User: The target is a DUF3253 domain-containing protein from Methylobacteriaceae.

Target sequence: MTLTDSQRDALSALRAAGGEGAIDRHGGVVAAGERLPFLADTWLRLVTLGLVAGAGPLRIRLTAAGEVAVTPRGRKVDPRLLRTDNTPTPAHPGAE

Starting binder: SSLFELTLLVKVAMQSVTAENAEKTVNSLEDEFLDDILKVFEKMVKSKGYKEALKYVNIARSKKSVKAKRKYMFKFLKMLAKEKAAQ

Backbone model:
Amino acid sequence: MTLTDSQRDALSALRAAGGEGAIDRHGGVVAAGERLPFLADTWLRLVTLGLVAGAGPLRIRLTAAGEVAVTPRGRKVDPRLLRTDNTPTPAHPGAE
Amino acid sequence: SSLFELTLLVKVAMQSVTAENAEKTVNSLEDEFLDDILKVFEKMVKSKGYKEALKYVNIARSKKSVKAKRKYMFKFLKMLAKEKAAQ
Repeated sequence: MTLTDSQRDALSALRAAGGEGAIDRHGGVVAAGERLPFLADTWLRLVTLGLVAGAGPLRIRLTAAGEVAVTPRGRKVDPRLLRTDNTPTPAHPGAE
Repeated sequence: SSLFELTLLVKVAMQSVTAENAEKTVNSLEDEFLDDILKVFEKMVKSKGYKEALKYVNIARSKKSVKAKRKYMFKFLKMLAKEKAAQ
């Protein structure tokens, strides 16, 4: 799969911000207290590609595929990051 | 593009909606965007063949007051969650 530069940069920014964010009313993604500087179309495309998915009504997170896509080629991915956990709902709250 | 912005919101909401979170989902949406959000929901549920949910979203779109729109949007989300689970 070939990502555009904007798509790759958005995934990297989301990963760097903790892998989860909130969608604001303008289609921007806020993560770690900062609005990430990417267009809503970029995020929509990442959701369509399955690299980002809904984690709540107005929340998104990296998927297992998104974690792999953002990892530099040739580096081993932490097996815990590859677990989309095969349980339906992780117990962690997502936000305080 | 405000339509792209709302499409992201709607797509994420459709991925995440359950009968248990439907009320919180409705309450998280801004009043001034309800008409446009309902338009995007209508298009997406129609394309996916969610026929019962489609009835409720169209009822919500027909209402004039925000309170009535939210009431039928809540019923819409509950039905959507049910139809998703049945697929």

Advisor: Nothing here is measured; all structures and effects on binding are a model's predictions.

User: Were the binder to carry Phe4Trp, how would it fare?

Advisor: Likely on par with the start, which remains the parent sequence, the best design so far. Phe4, in the binder's first helix, rests against target Leu44. The larger tryptophan only grazes target Ala40 and Asp41, so its extra surface seems to go unused.

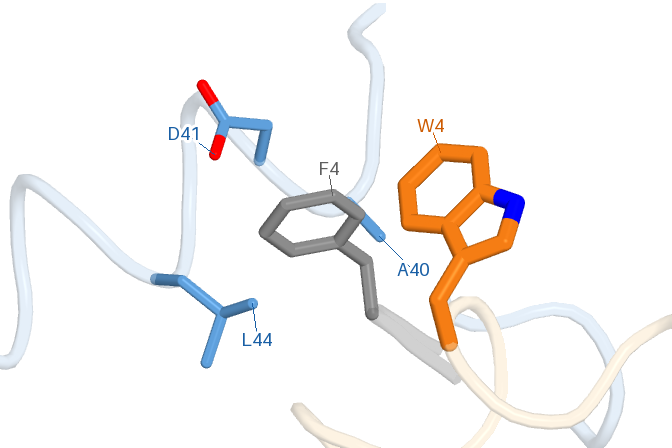
Phe4Trp, with the old side chain gray, the new one orange, and target Ala40, Asp41 and Leu44 blue. Only one of the repeated predictions is pictured each time, with dashes for its possible hydrogen bonds; the text counts only contacts that most of the models share.

User: Give me a call on Val12Ser: keep, cut, or indifferent?

Advisor: Cut; predicted binding worsens. Val12, in the first helix, nestles against target Ile23 and Ile60. Serine cannot be placed reliably, but a small polar group is probably a poor partner for these hydrophobic residues.

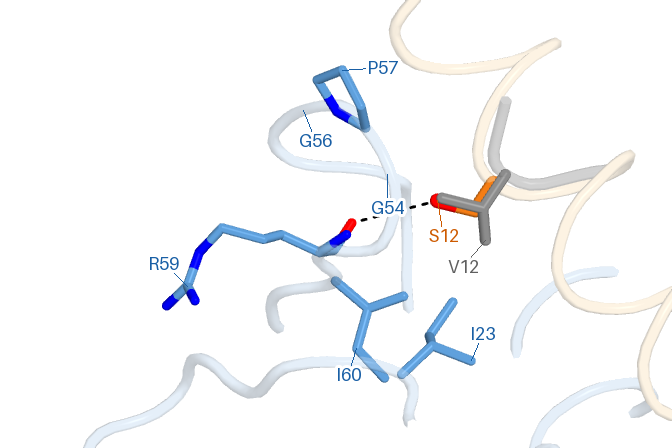
Val12Ser, with target residues including Ile23, Gly54 and Ile60.

User: Predict the effect of Gln15His on complex formation.

Advisor: Complex formation is predicted to be disfavoured. Gln15, in the first helix, hydrogen-bonds to the backbone of target Gly54. The histidine variant's pose is uncertain, so I cannot say whether that bond survives.

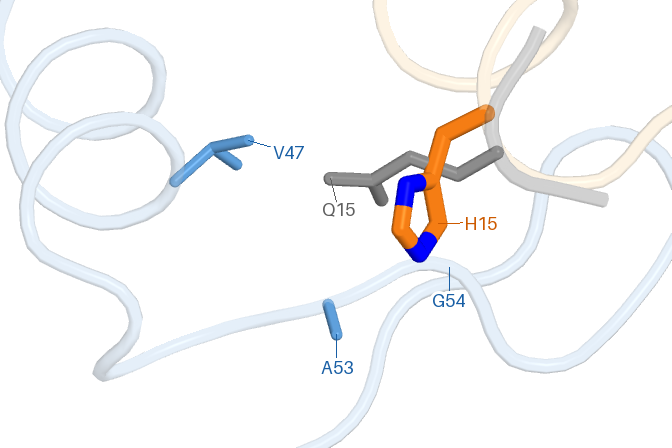
Gln15His, with target Val47, Ala53 and Gly54.

User: True or false: Ser28Pro strengthens binding.

Advisor: False; modelled binding gets weaker. Ser28, in the binder's second helix, just brushes target Leu58. The variant has no dependable pose, though proline, lacking a backbone NH, may disturb the helix.

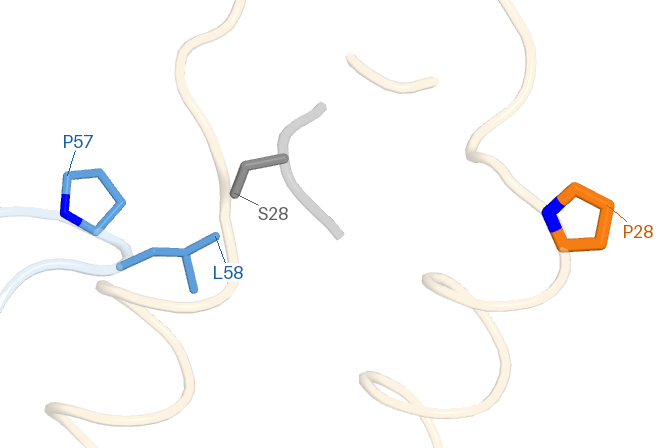
Ser28Pro overlaid on the parent's pose, with target Pro57 and Leu58.

User: Does Glu5Phe favour or disfavour binding?

Advisor: It strongly favours predicted binding, and this variant becomes the parent sequence. Glu5, in the first helix, lies against target His26, Gly27 and Ala40, whereas phenylalanine covers Arg25 and Gly27 in the target's loop. Binder Phe4, Val12 and Gln15 also gain contacts with target Ala40, Gly54 and Ala53, respectively, suggesting that the ring helps seat the whole helix.

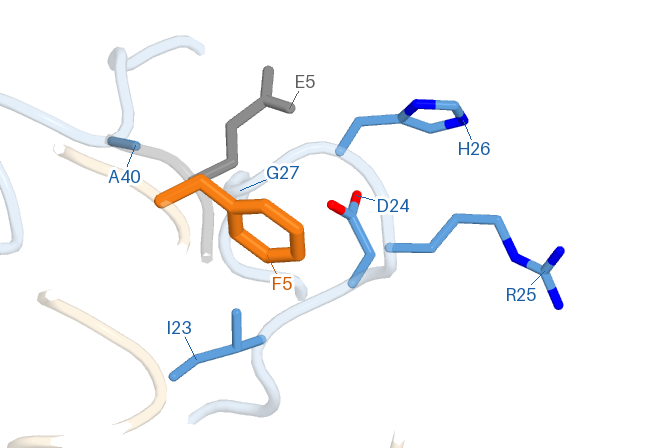
Glu5Phe, with target residues including Arg25, His26, Gly27 and Ala40.

User: Is Lys11Asp expected to enhance or reduce affinity?

Advisor: It is expected to reduce it, so lysine stays. From the first helix, Lys11 stretches across Leu44 and Val47 on a target helix. Aspartate hardly reaches them, and probably puts its charge too near their hydrophobic surface.

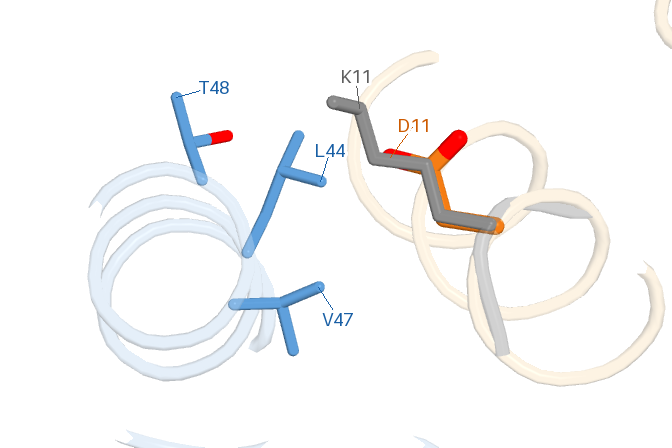
Lys11Asp, with target Leu44, Val47 and Thr48.

User: How would a binder carrying Lys24Glu compare with the parent sequence?

Advisor: Likely better, and the edit is carried forward. Both side chains meet target Pro57 from the second helix, and binder Thr25 now joins in against that proline. The added packing may help; the contacts show no specific role for the reversed charge.

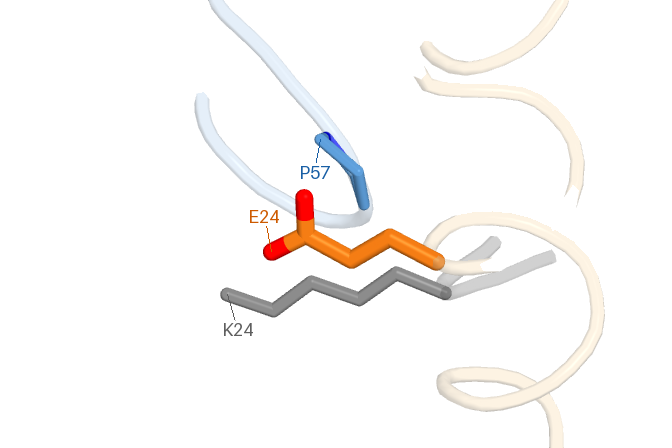
Lys24Glu, with target Pro57.

User: Keep, cut, or indifferent on Phe4Val/Phe5His/Leu9Val?

Advisor: Keep; computed binding improves, and all three first-helix edits enter the parent sequence. Val4 retains phenylalanine's contacts with target Ala40, Asp41 and Leu44. His5 still covers target Arg25 and Gly27, and adds packing with His26 and a hydrogen bond to the Asp24 backbone in that loop. Val9 keeps target Leu58 but gives up Ile23. A ring that can hydrogen-bond plausibly suits the loop, but this step cannot separate the edits' contributions.

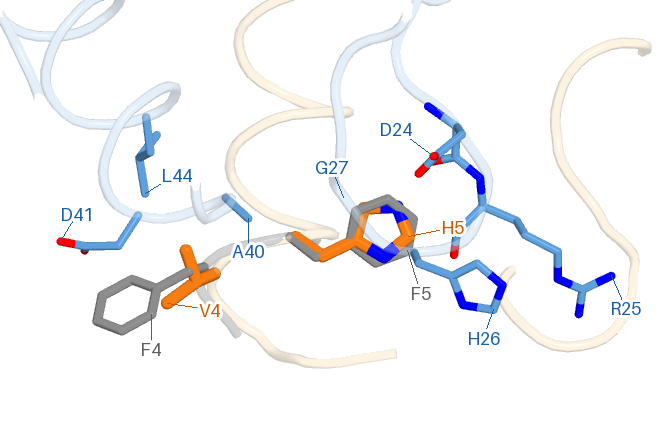
Phe5His and Phe4Val, with target Asp24 through Gly27, Ala40, Asp41 and Leu44.

User: What does Glu24Arg do to complex formation?

Advisor: It is predicted to leave it about the same, so glutamate stays. Binder Glu24 leans on target Pro57, which arginine only skims. Since a positive residue does about as well, charge alone is unlikely to explain glutamate's advantage over lysine.

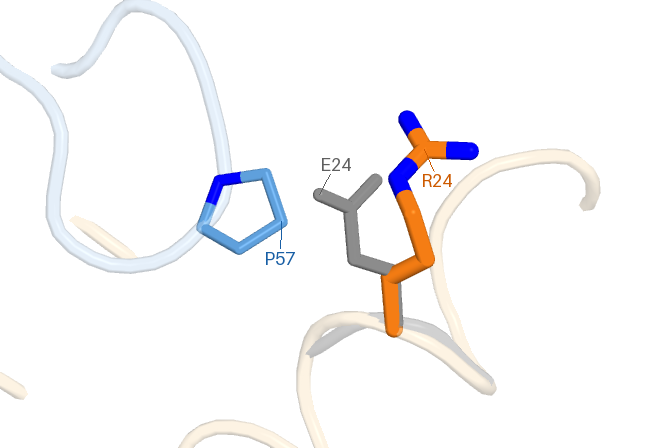
Glu24Arg and target Pro57, with the parent overlaid on the new pose.

User: True or false: Leu29Tyr strengthens binding.

Advisor: True, predicted binding improves, and tyrosine joins the parent sequence. Leu29, in the loop after the binder's second helix, makes only glancing contact with target Leu58. Tyrosine settles against it, probably because the ring offers more reach and a broader face.

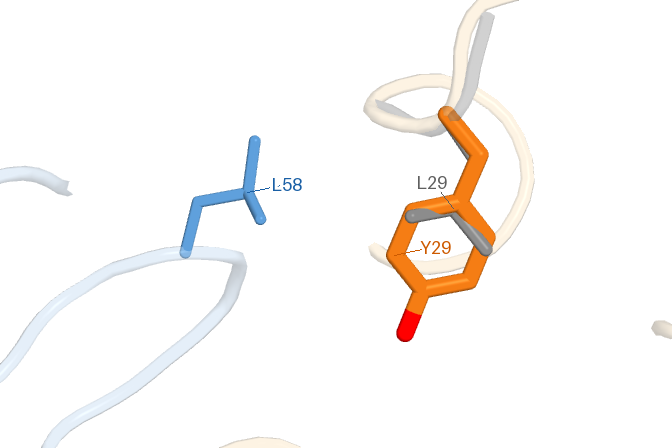
Leu29Tyr, with target Leu58.

User: Comment on whether Lys11Ile favours or disfavours binding.

Advisor: It does neither in the model, and is not adopted. Binder Lys11 now hydrogen-bonds to target Thr48 as well as lying across Leu44 and Val47. Isoleucine loses the bond and touches that pair only lightly. Aspartate's contact is also light, so its penalty may owe more to its negative charge.

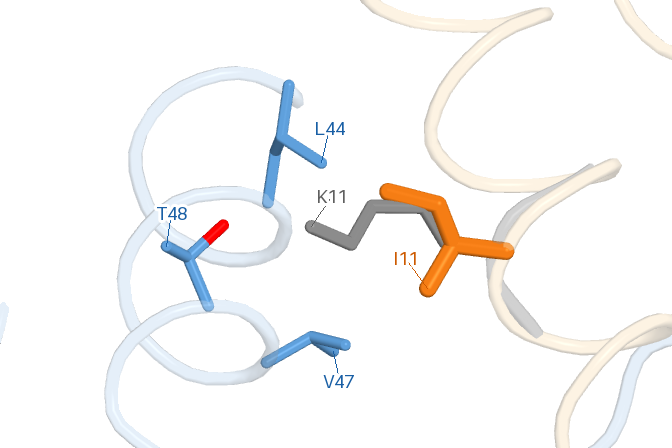
Lys11Ile, with target Leu44, Val47 and Thr48.

User: Should Val12Lys be affinity-enhancing or affinity-reducing?

Advisor: It is expected to be sharply reducing, so valine stays. Binder Val12 fits against target Ile23, Gly54 and Ile60. No trustworthy pose emerges for lysine, but burying a long, charged side chain in this hydrophobic patch is probably costly.

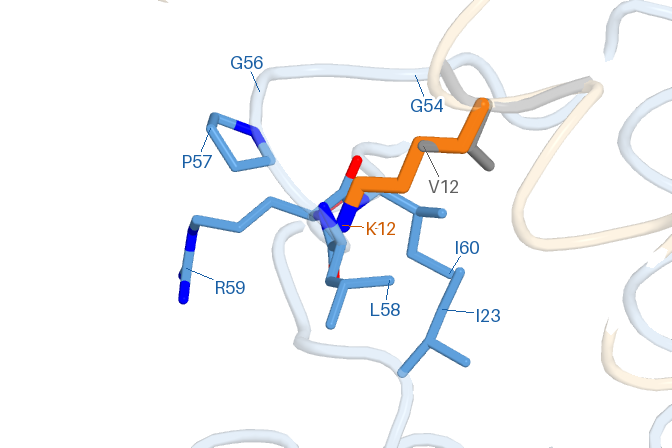
Val12Lys overlaid on the parent's pose, with target residues including Ile23, Gly54 and Ile60.

User: Were the binder to carry Glu30Ile, how would it fare?

Advisor: Likely level with the parent sequence, which stands. Glu30, in a binder loop, lies alongside target Arg25 and forms a salt bridge with it. Isoleucine makes no lasting target contact, while binder Val12 picks up target Leu58. Either the bridge contributes little or the new packing offsets its loss.

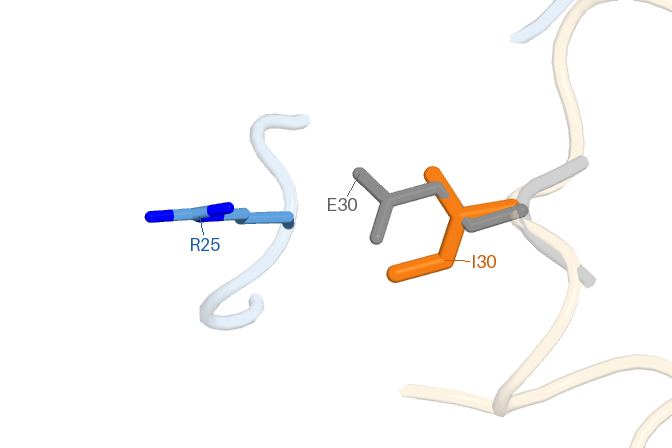
Glu30Ile, with target Arg25.

User: Your call on Val12Ile: keep, cut, or indifferent?

Advisor: Indifferent; predicted binding is flat, and valine remains. Isoleucine preserves the contacts with target Ile23, Gly54 and Ile60 and adds Leu58. Set beside serine and lysine, it suggests that this site needs a hydrophobic side chain and has room for another carbon.

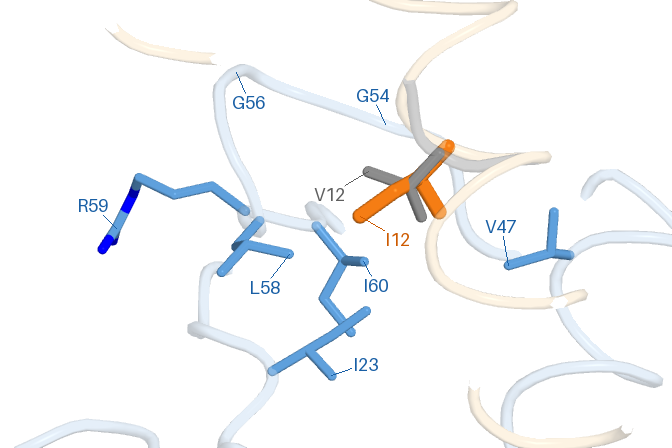
Val12Ile, with target residues including Ile23, Gly54, Leu58 and Ile60.

User: Predict the outcome of Thr7Lys/Gln15His/Glu24Tyr on complex formation.

Advisor: It is predicted to be disfavoured, so the set is dropped. Lys7, in the first helix, keeps threonine's contact with target Leu44, and Tyr24 stays on target Pro57. His15 retains the hydrogen bond to target Gly54, shifting its packing there from Ala53. Elsewhere, binder Lys11 loses its bond to target Thr48, and binder Asn21 and Ser28 lose contact with target Pro57 and Leu58, respectively. Gln15His is a suspect, being unfavourable alone, but this step does not isolate it.

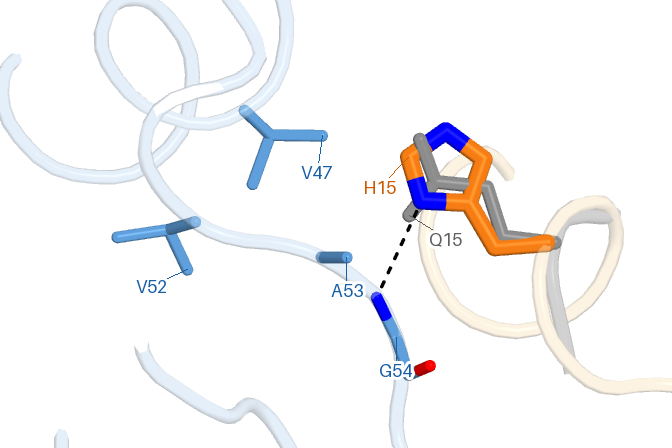
Gln15His, with target Val47, Val52, Ala53 and Gly54.

User: True or false: Glu24Arg strengthens binding in the current parent sequence.

Advisor: False; modelled binding is essentially unchanged, and glutamate is retained. This time arginine rests on target Pro57 just as glutamate does, again suggesting that either charge can be accommodated.

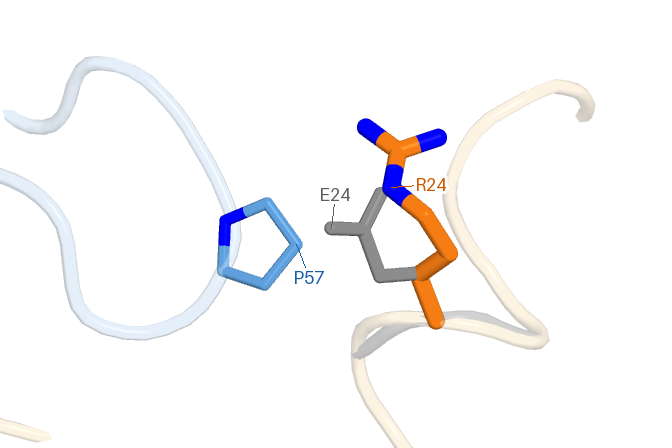
Glu24Arg beside target Pro57, with the parent superimposed on the new pose.

User: Does Thr25Val favour or disfavour binding?

Advisor: Neither, by prediction, so threonine stays in the second helix. The two similarly shaped side chains both contact target Pro57, although binder Asn21 loses touch with it in the variant. Threonine's hydroxyl appears dispensable.

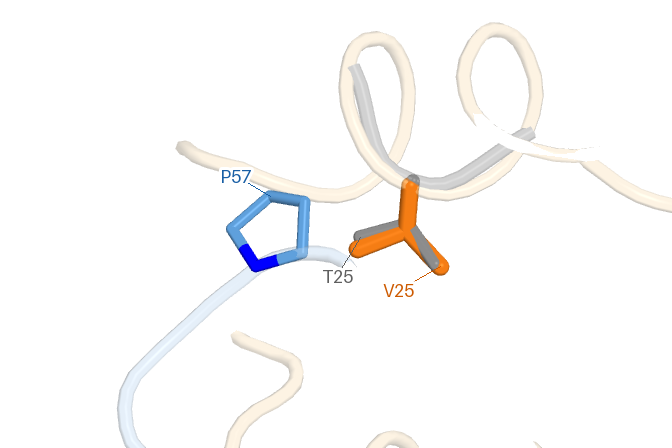
Thr25Val, with target Pro57.

User: Is Tyr29Gln expected to enhance or reduce affinity?

Advisor: It is expected to reduce it greatly, and is rejected. Binder Tyr29 presses against target Leu58, while glutamine finds no stable partner. Binder Phe33 gains target Asp24 and Leu58, and binder Asp36 forms a salt bridge with target Arg25. However, binder Lys11 loses its bond to target Thr48, and binder Ser16 its packing with target Gly54 and Ala55. Without a hydrophobic group at position 29, the binder seems to shift into a poorer fit.

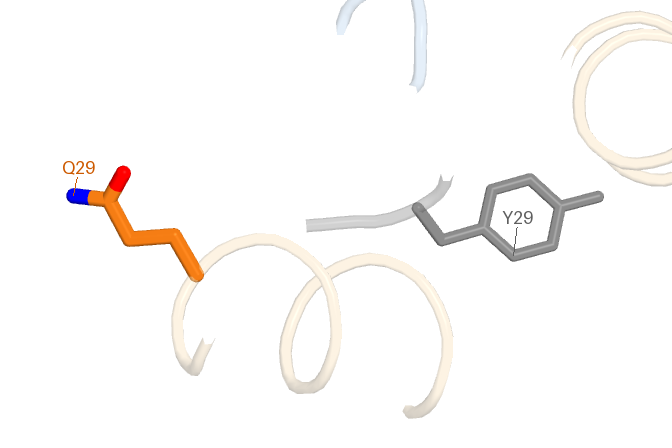
Tyr29Gln, with the parent overlaid on the new pose and no target residue near enough to draw.

User: Which design ranks highest overall?

Advisor: The one carrying Phe4Val/Glu5His/Leu9Val/Lys24Glu/Leu29Tyr, which is predicted to bind far better than the start and has a confidently modelled interface.

Its sequence: SSLVHLTLVVKVAMQSVTAENAEETVNSYEDEFLDDILKVFEKMVKSKGYKEALKYVNIARSKKSVKAKRKYMFKFLKMLAKEKAAQ

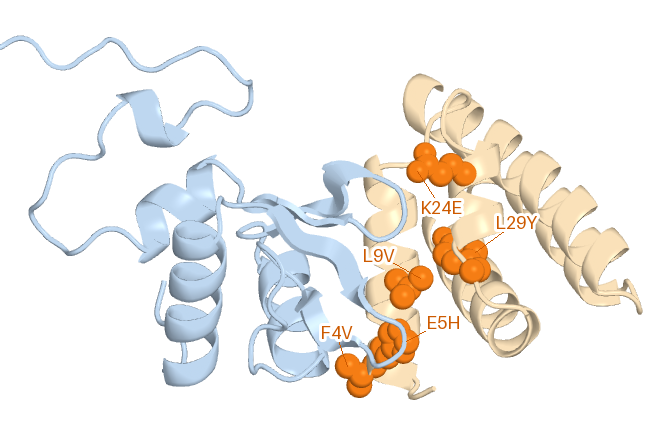
The final complex, with the target pale blue, the binder pale orange, and side chains that differ from the start as orange spheres.

User: What does this target want from a binder?

Advisor: The predictions favour a first helix that lays hydrophobic surface against the target. Binder position 12 suits valine or isoleucine against target Ile23 and Ile60, with binder Leu8 nearby on target Ile23, Trp43 and Leu44. Position 5 favours a ring against the target loop around Arg25, either phenylalanine or, alongside valines at 4 and 9, histidine. In the final design, binder His5 hydrogen-bonds to the target backbone at Asp24 and Arg25, while binder Gln15 and Ser16 do so at Gly54 and Gly56.

Beyond that helix, the models favour tyrosine at binder position 29 against target Leu58, and second-helix packing on target Pro57, with glutamate or arginine at 24 and threonine or valine at 25. Extra bulk at position 4 brings no clear gain, and the salt bridge from binder Glu30 appears optional.

The binder edits to avoid, by these predictions, are lysine at 12 and glutamine at 29 above all, followed by serine at 12, aspartate at 11, histidine at 15 and proline at 28.